# A minibinder against an RlpA-like double-psi beta-barrel

The target is an RlpA-like double-psi beta-barrel domain-containing protein from Bdelloidea. Its binding site combines a strand near the N-terminus with neighbouring strands and loops of the barrel. The binder is a 70-residue minibinder. All structures and outcomes here come from a structural model, so the effects are plausible predictions that no experiment has checked.

Target sequence: MLFSLIVAVGYTACGTLHSRFDMVAALNAPQFDPHTPNGNPNKNSLCNRRMRVQGPSGSVDVAIVDRCPVCKTGDVDLNEAAFAKIGSTSAGRIRIRWHWL

Starting binder sequence: SDEELRRELRKYLKKSVRIRVKNKNGEYAVFTFFPGNEEHMEKAIEEARKQGISLAELLEEVKEYYRRYY

Co-folded model of the target and the binder:
């Protein structure tokens, strides 16, 4: 379980640009990488695939747009807007469950 | 020079990195770099520049990521 603060848009592994208001997330490398063809994450089949994430304060649906190199299997790194829907942003890391949609 | 900085950045991109860098508005932006895709690297550099983040700043954050995690 992991939280990362994306306040302003950077450039993601899927090759996309997002704002801090987008409901997006980075998927842990162990689950992301098997779907990356020829070492090019821009072409990963999980890019823009949606999941429902359940946390202490509710659920949020997010699209996967990025790869978290330091995350462990099962971890998802939500942008701030998405994290705020399911937990306190001051907590940093929270316990979650998720499933693909 | 920018070309020297790009050359140095490529040296560090033997593994993927996902860095957080404060932009000109004081907000953190996340940039992902990975080996073997020059087009992606150049688009990320240009997007950072638009947000007021220099290539030198990007490189320093990539170096710190490597020191911390690799």
């Amino acid at each position: 379980m992991l939280f990362s603060l994306i306040v302003a848009v950077g450039y993601t592994a899927c090759g996309t640009l997002h704002s801090r208001f987008d409901m997006v997330a980075a998927l842990n490398a162990p689950q992301f990488d098997p779907h990356t063809p020829n070492g090019n994450p821009n072409k990963n089949s999980l890019c823009n695939r949606r999941m429902r994430v359940q946390g202490p304060s509710g659920s949020v649906d997010v699209a996967i747009v990025d790869r978290c190199p330091v995350c462990k299997t099962g971890d998802v790194d939500l942008n701030e807007a998405a994290f705020a829907k399911i937990g306190s942003t001051s907590a940093g890391r929270i316990r979650i469950r998720w499933h693909w949609l | 020079s920018d070309e020297e900085l790009r050359r140095e950045l490529r040296k560090y991109l033997k593994k993927s990195v996902r860095i957080r860098v404060k932009n000109k508005n004081g907000e953190y932006a996340v940039f992902t770099f990975f080996p073997g895709n020059e087009e992606h690297m150049e688009k990320a550099i240009e997007e950072a520049r638009k947000q007021g983040i220099s290539l030198a700043e990007l490189l320093e954050e990539v170096k710190e990521y490597y020191r911390r995690y690799y």

At the start, the binder's second strand pairs with the target's backbone at Ala8 and Tyr11, and its second helix rests against the Tyr11 side chain. Its first strand and the preceding loop face the target's Asp66, Arg67 and Asp77, while another loop meets the target's Asn40, Pro41 and Asn42. Every mutation is in the binder, and each round is built on, and compared with, the best design so far.

## The first strand and the binder's loops

Round 1 changes Ser16 to Arg, Glu27 to Asp and Phe34 to Met. The predicted effect is strongly negative, and the model cannot place the variant reliably. Before, loop residue Ser16 hydrogen-bonds to the target's Arg67, strand residue Glu27 forms a salt bridge with its Arg20, and loop residue Phe34 rests on its Pro41. Setting one arginine beside another may cause repulsion, but any of the mutations could be responsible.

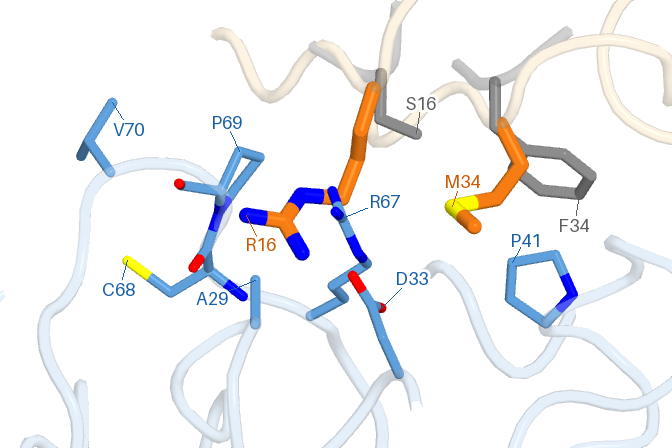
Phe34 to Met and Ser16 to Arg, overlaid on the earlier pose near the target's Pro41 and Arg67, with old side chains gray, new ones orange and target residues blue. These views use one predicted model apiece and draw its polar contacts as dashes; the text counts only contacts that most of the models share.

Round 2 takes Arg18 to Asn and Phe31 to Tyr. Performance in silico is about level, and the starting design stays. Position 18, in the first strand, trades salt bridges with the target's Asp66 and Asp77 for a hydrogen bond to its Arg67 backbone, still touching its Pro69. Tyr31 lies against the target's Gly10 and Tyr11 as Phe did, and the binder's Tyr65 gains contact with the target's Val70. The new contacts may offset the lost charge pairing.

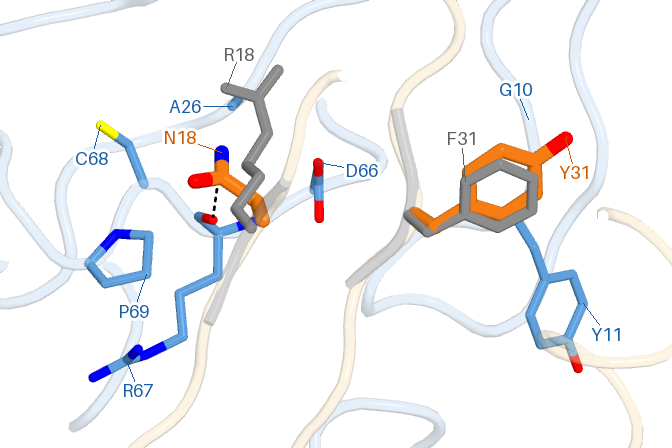
Arg18 to Asn and Phe31 to Tyr, with the target's Gly10, Tyr11, Asp66, Arg67 and Pro69.

In round 3, Tyr28 goes to Arg and Phe34 to Pro. The variant underperforms in silico and has no dependable placement. Tyr28 pairs with the target's Ala8 through the backbone, which Arg could in principle also do. Pro34 removes the aromatic ring from the target's Pro41 and constrains the binder's loop, making it a plausible cause.

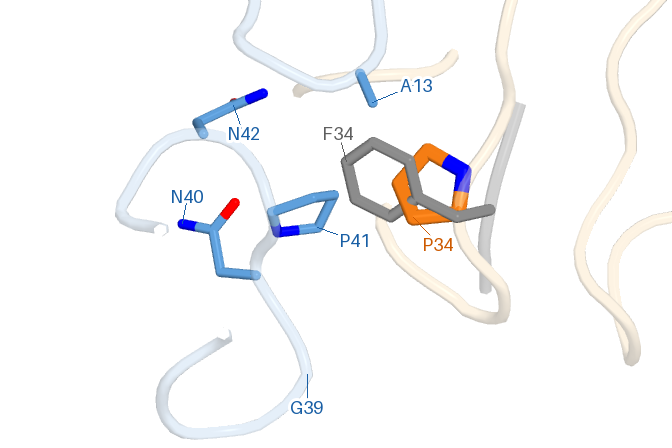
Phe34 to Pro beside the target's Asn40, Pro41 and Asn42.

Round 4 combines Arg18 to Leu with Ala44 to Gln, and the predicted effect is sharply negative. The binding arrangement becomes uncertain. Leu cannot form salt bridges with the target's Asp66 and Asp77, while Gln may crowd the spot where Ala44, in the second helix, meets the target's Tyr11.

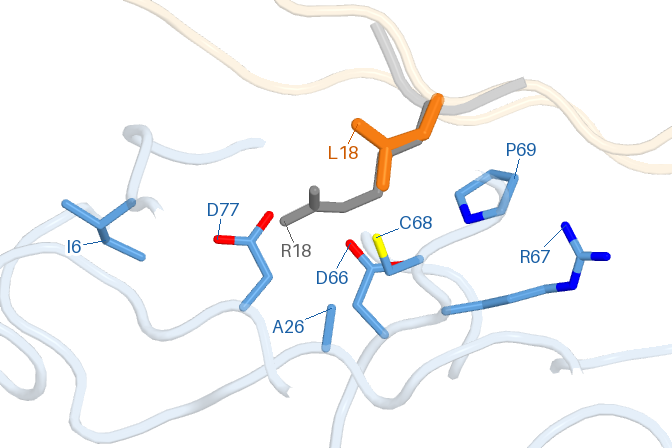
Arg18 to Leu among the target's Asp66, Pro69 and Asp77.

Round 5 changes Ser16 to Asp and Val30 to Thr. This pair outperforms the start in silico and becomes the best design so far. Asp16 replaces a hydrogen bond to the target's Arg67 with a salt bridge and side-chain packing. Thr30 keeps the backbone pairing with the target's Tyr11 but loses Val's contact with its Ile6, and the binder's Asn37 loses its hydrogen bond to the target's Asn40. Charge complementarity could explain the gain, though Thr, which suits strands well, may contribute.

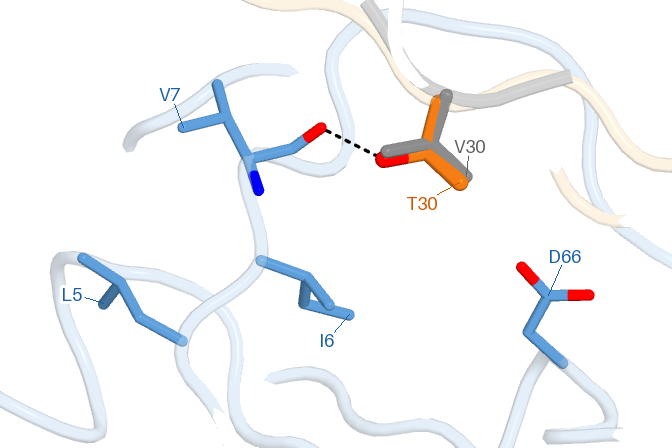
Val30 to Thr, with the target's Leu5, Ile6, Val7 and Asp66.

Round 6 brings Asp16 to Trp, His40 to Thr and Ala44 to Leu. The variant underperforms badly in silico, leaving its position unresolved. Trp gives up the charge that matches the target's Arg67. In the second helix, His40 touches the target's Tyr11 and hydrogen-bonds to its Asn42, which the shorter Thr may not reach, and Leu44 adds bulk beside that same tyrosine.

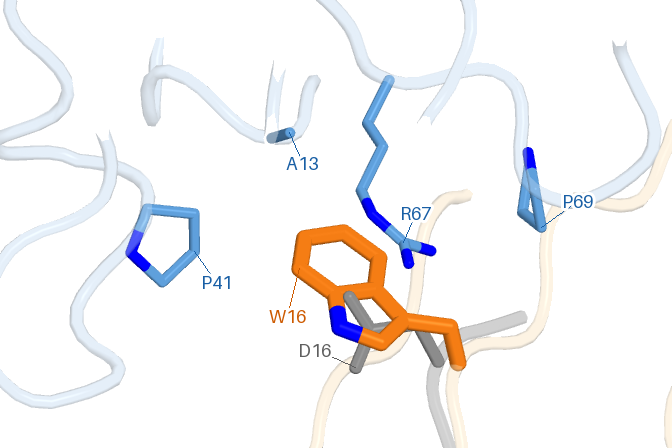
Asp16 to Trp near the target's Pro41, Arg67 and Pro69.

## The second strand and its neighbours

Round 7 changes Tyr28 to Pro and Ala29 to Val, with a negative predicted effect. Position 28 only grazes the target's Val7, both before and after. Ala29 sits against the target's Val9, whereas Val29 just brushes its Gly10. That lost packing may matter, but the two mutations are not separated.

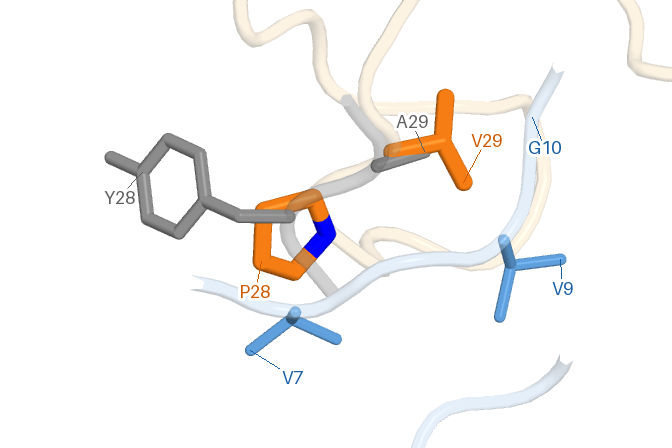
Ala29 to Val and Tyr28 to Pro along the target's Val7, Val9 and Gly10.

Round 8 takes Arg18 to Lys, Tyr28 to Ser and Asn37 to Ser. In silico, it underperforms. Lys18 retains the target's Asp66 and Pro69 as partners but loses Asp77, perhaps because its amine spans less than arginine's broad guanidinium group. Ser28 makes only marginal contact, now with the target's Ala8, and Ser37 loses Asn's faint contact with the target's Asn40 and Asn42.

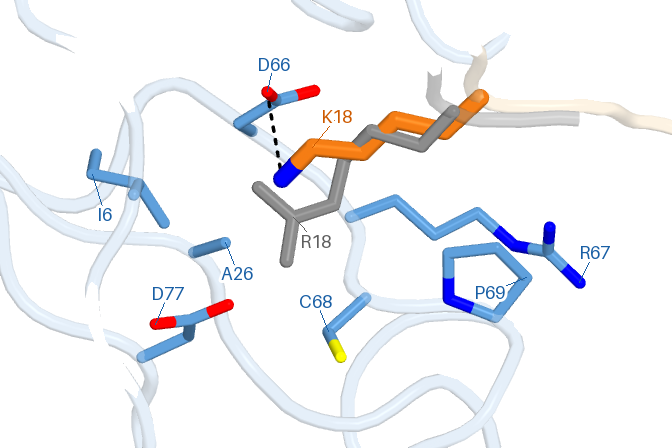
Arg18 to Lys, with the target's Asp66, Pro69 and Asp77.

In round 9, Ala29 goes to Ile and Phe33 to Leu. The predicted effect is positive, and both are carried forward. Ile29 gives up contact with the target's Val9 and only skims its Ala8, while neither side chain at 33 touches the target consistently. The contacts do not explain the gain, which might arise within the binder's own fold.

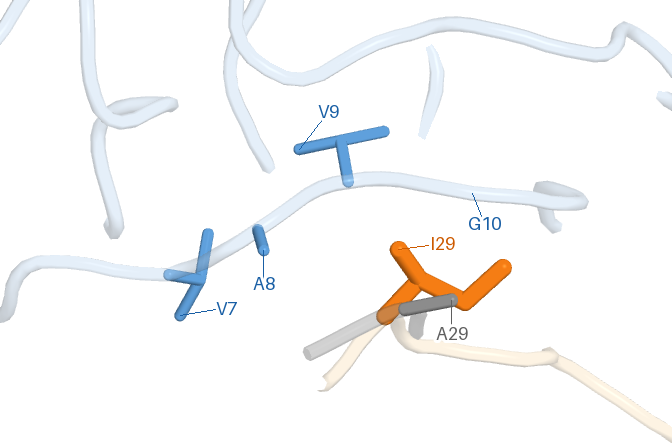
Ala29 to Ile beside the target's Val7, Ala8, Val9 and Gly10.

Round 10 changes Val21 to Leu, Glu27 to Phe and Tyr28 to Pro. The variant outperforms in silico and becomes the best design so far. Phe27 packs against the target's Arg20 in place of a salt bridge, plausibly helped by the attraction between aromatic rings and cations. Pro28 settles against the target's Ala8, and Ile29 against its Gly10; position 21 stays off the interface.

Meanwhile Asp16 swaps its salt bridge with the target's Arg67 for a backbone hydrogen bond, and Glu47 loses contact with the target's Tyr11. A better-seated strand may account for the gain. Pro28 also appears in round 7, so its value may depend on its neighbours.

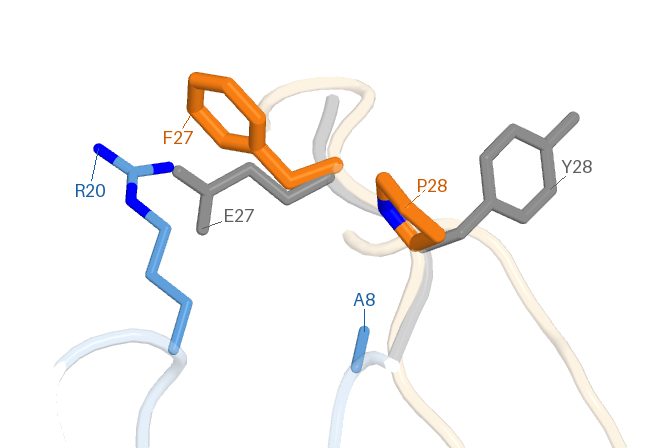
Glu27 to Phe and Tyr28 to Pro, with the target's Ala8 and Arg20.

## The loops and helices around the strands

Round 11 introduces Phe27 to Tyr, Asn37 to Gly and Glu47 to Asp. The predicted effect is heavily negative, and no trustworthy complex emerges. Tyr keeps a ring for the target's Arg20, but Gly removes the side chain that now hydrogen-bonds to its Asn40 again. Asp shortens the helix residue that lies against the target's Leu17. Either loss could contribute.

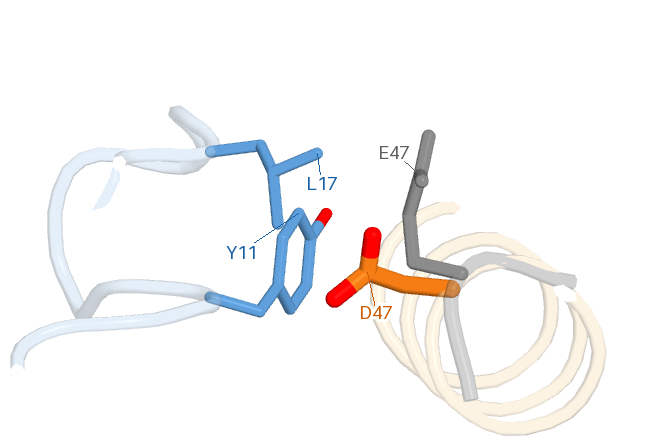
Glu47 to Asp, overlaid on the earlier pose, with the target's Tyr11 and Leu17.

Round 12 changes Phe34 to Met and Asn37 to Asp, and the variant underperforms by a wide margin in silico. The model no longer docks it convincingly. Phe34 covers the target's Pro41 and Asn42, and flexible Met lacks its flat face. Asp resembles Asn in shape but carries a charge and cannot donate a side-chain hydrogen bond, which may upset the contact with the target's Asn40.

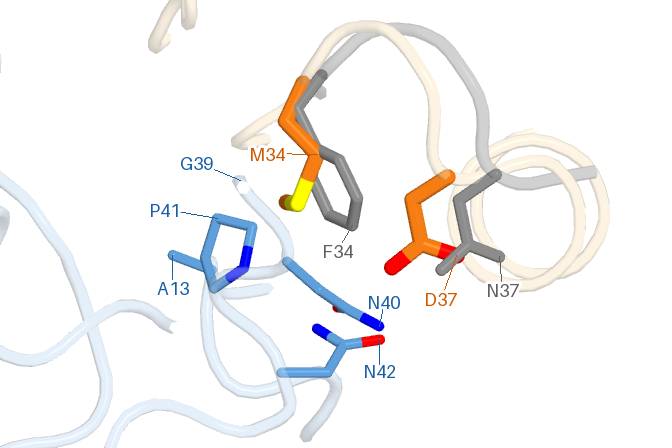
Phe34 to Met and Asn37 to Asp beside the target's Asn40, Pro41 and Asn42.

Round 13 takes Arg18 to Leu, Phe27 to Asp and Glu47 to Ala. The predicted effect is negative. Leu18 keeps contact with the target's Pro69 but loses its Cys68 and the salt bridge to its Asp77. Asp27 fails to engage the target's Arg20 despite the opposite charge, while Ala47 touches the target's Leu17 and Tyr11. The binder's Asp16, Thr30 and His40 also lose hydrogen bonds, suggesting a wider loosening.

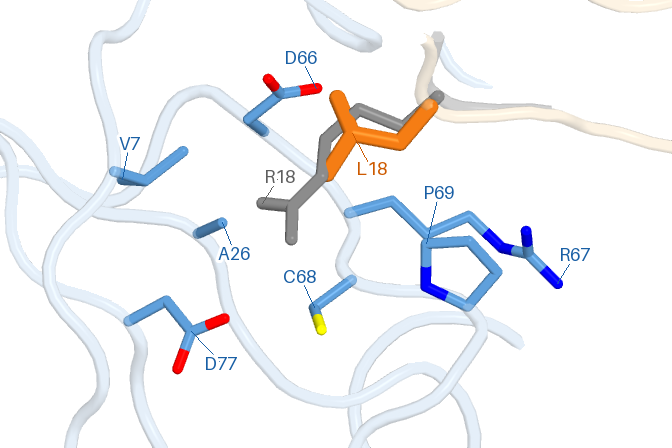
Arg18 to Leu near the target's Cys68, Pro69 and Asp77.

In round 14, Asp16 goes to Gln, Phe27 to Met and Phe34 to Pro. The variant underperforms severely in silico, and its placement is doubtful. The mutations remove the negative charge beside the target's Arg67 and the rings against its Arg20 and Pro41, so no single cause stands out.

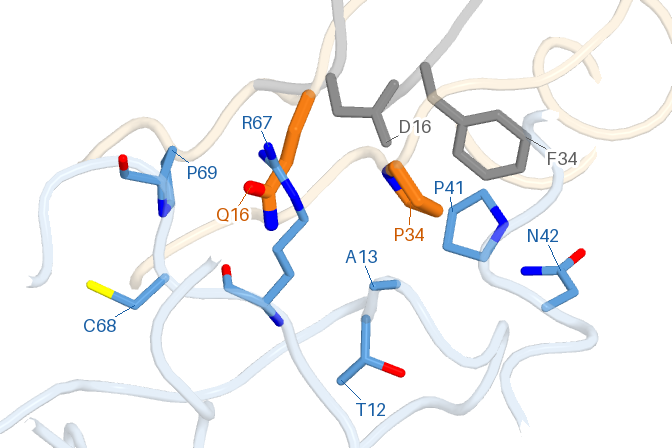
Phe34 to Pro and Asp16 to Gln, overlaid on the earlier pose, with the target's Pro41, Asn42 and Arg67.

Round 15 pairs Phe34 to Pro with Lys43 to Arg, for a strongly negative predicted effect. Again the model cannot settle on an arrangement. Arg preserves the charge and long chain of Lys43, which lies against the target's Tyr11. Losing the ring over the target's Pro41 and Asn42 seems the likelier cause.

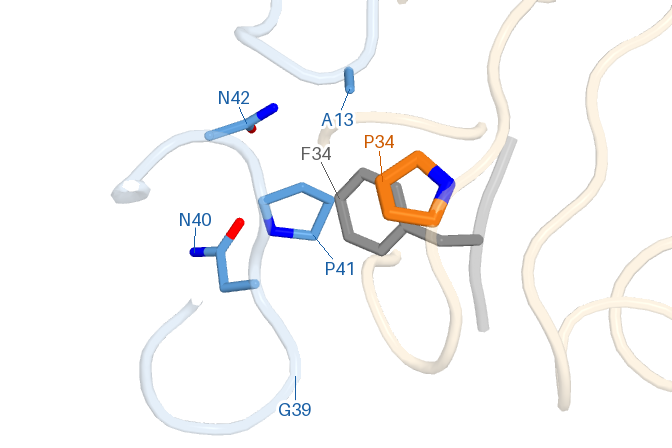
Phe34 to Pro, overlaid on the earlier pose, near the target's Asn40, Pro41 and Asn42.

Round 16 changes Glu47 to Lys and Tyr69 to Leu. In silico, the pair underperforms greatly and yields no reliable complex. Lys reverses the charge beside the target's Leu17, and Leu removes the third helix's ring from the target's Val70. Since Leu17 is uncharged, any charge effect may act within the binder.

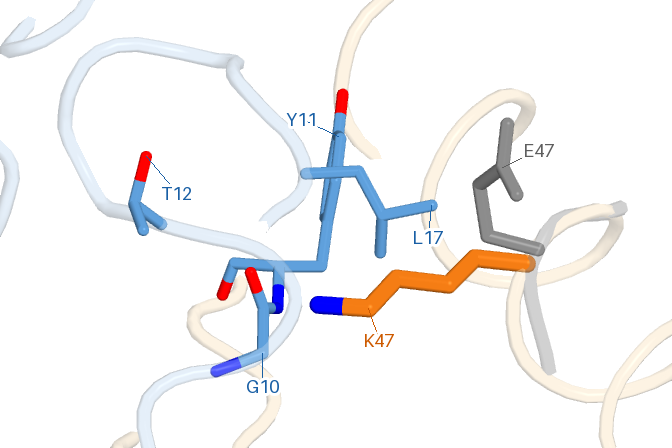
Glu47 to Lys, overlaid on the earlier pose, with the target's Tyr11 and Leu17.

Round 17 takes Ile29 to Leu and Lys43 to Arg. The predicted effect is roughly neutral, so neither is kept. Leu29 only grazes the target's Ala8 and Gly10, where Ile rests against Gly10, and Thr30 loses a hydrogen bond to that glycine's backbone. Arg43 maintains contact with the target's Tyr11. Its apparent tolerance here points further toward Pro34 as the problem in round 15.

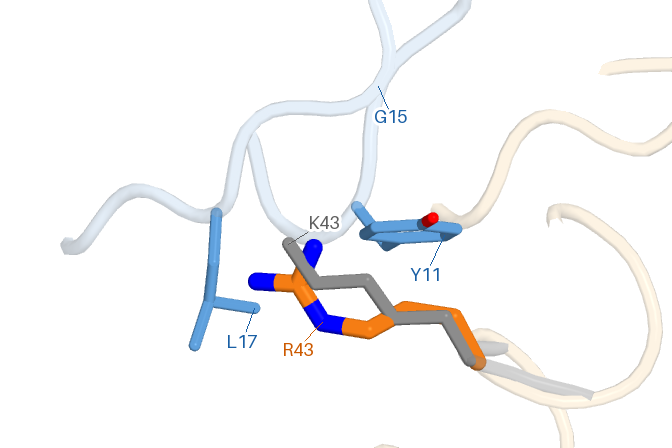
Lys43 to Arg beside the target's Tyr11, Gly15 and Leu17.

Round 18 changes Phe31 to His and Ala44 to Ser, and the predicted effect is markedly negative. Both still touch the target's Tyr11, but His40 loses its hydrogen bond to that residue, and Ile29 leaves the target's Gly10. Asp16 reverts from a backbone hydrogen bond to a salt bridge with the target's Arg67. More polar side chains may make a poorer pocket for the tyrosine ring.

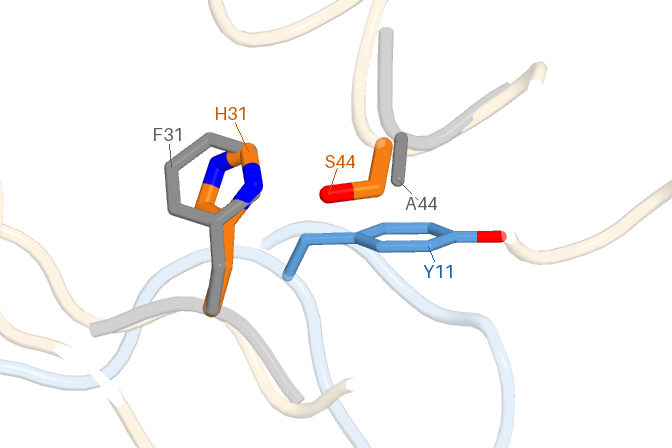
Phe31 to His and Ala44 to Ser around the target's Tyr11.

Round 19 brings Arg18 to Val and Asn37 to Thr. The variant underperforms substantially in silico. Val18 keeps the target's Pro69 but loses its Cys68 and Asp77, and Thr37 merely brushes the target's Asn40. Asp16 again reverts to a salt bridge, and Thr30 loses a hydrogen bond to the target's Gly10. His40 and Glu47 gain contacts with the target's Tyr11, apparently too little to compensate.

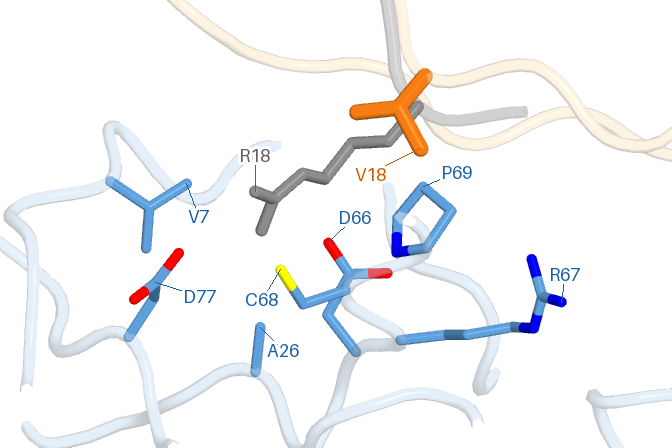
Arg18 to Val among the target's Cys68, Pro69 and Asp77.

## The whole interface

The best design overall comes from round 10 and carries Asp16, Leu21, Phe27, Pro28, Ile29, Thr30 and Leu33. It far outperforms the start in silico, and its interface is predicted with confidence.

Final binder sequence: SDEELRRELRKYLKKDVRIRLKNKNGFPITFTLFPGNEEHMEKAIEEARKQGISLAELLEEVKEYYRRYY

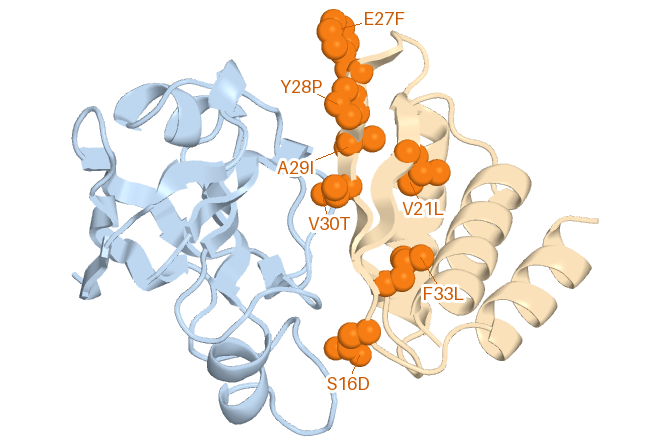
The final complex, with the target pale blue, the binder pale orange and side chains that differ from the start as orange spheres.

The predictions favor a binder strand paired with the target's Ala8, Gly10 and Tyr11. The binder's Thr30 and Thr32 supply that pairing, and their hydroxyls reach the target's backbone and Asp66 respectively. Beside them, the favored combination is Phe27 against the target's Arg20, Pro28 against its Ala8 and a hydrophobic residue such as Ile29 against its Gly10.

Around the target's Tyr11, the model favors an aromatic at 31 (Phe, possibly Tyr), His40, a long basic side chain at 43 and small, nonpolar Ala44. The binder's Phe34 and Asn37 hold the target's Asn40 to Asn42 loop. Asp suits position 16 beside the target's Arg67, even without a salt bridge. Position 18 appears to need a polar group that reaches the target, either Arg or possibly Asn. At the edges, Glu47 and Tyr69 meet the target's Leu17 and Val70.

The predictions argue against aliphatic residues at 18, Met or Pro at 34, larger or more polar residues at 44, and replacing Asn37 or Glu47. Because mutations come in groups, these preferences are inferences from recurring patterns.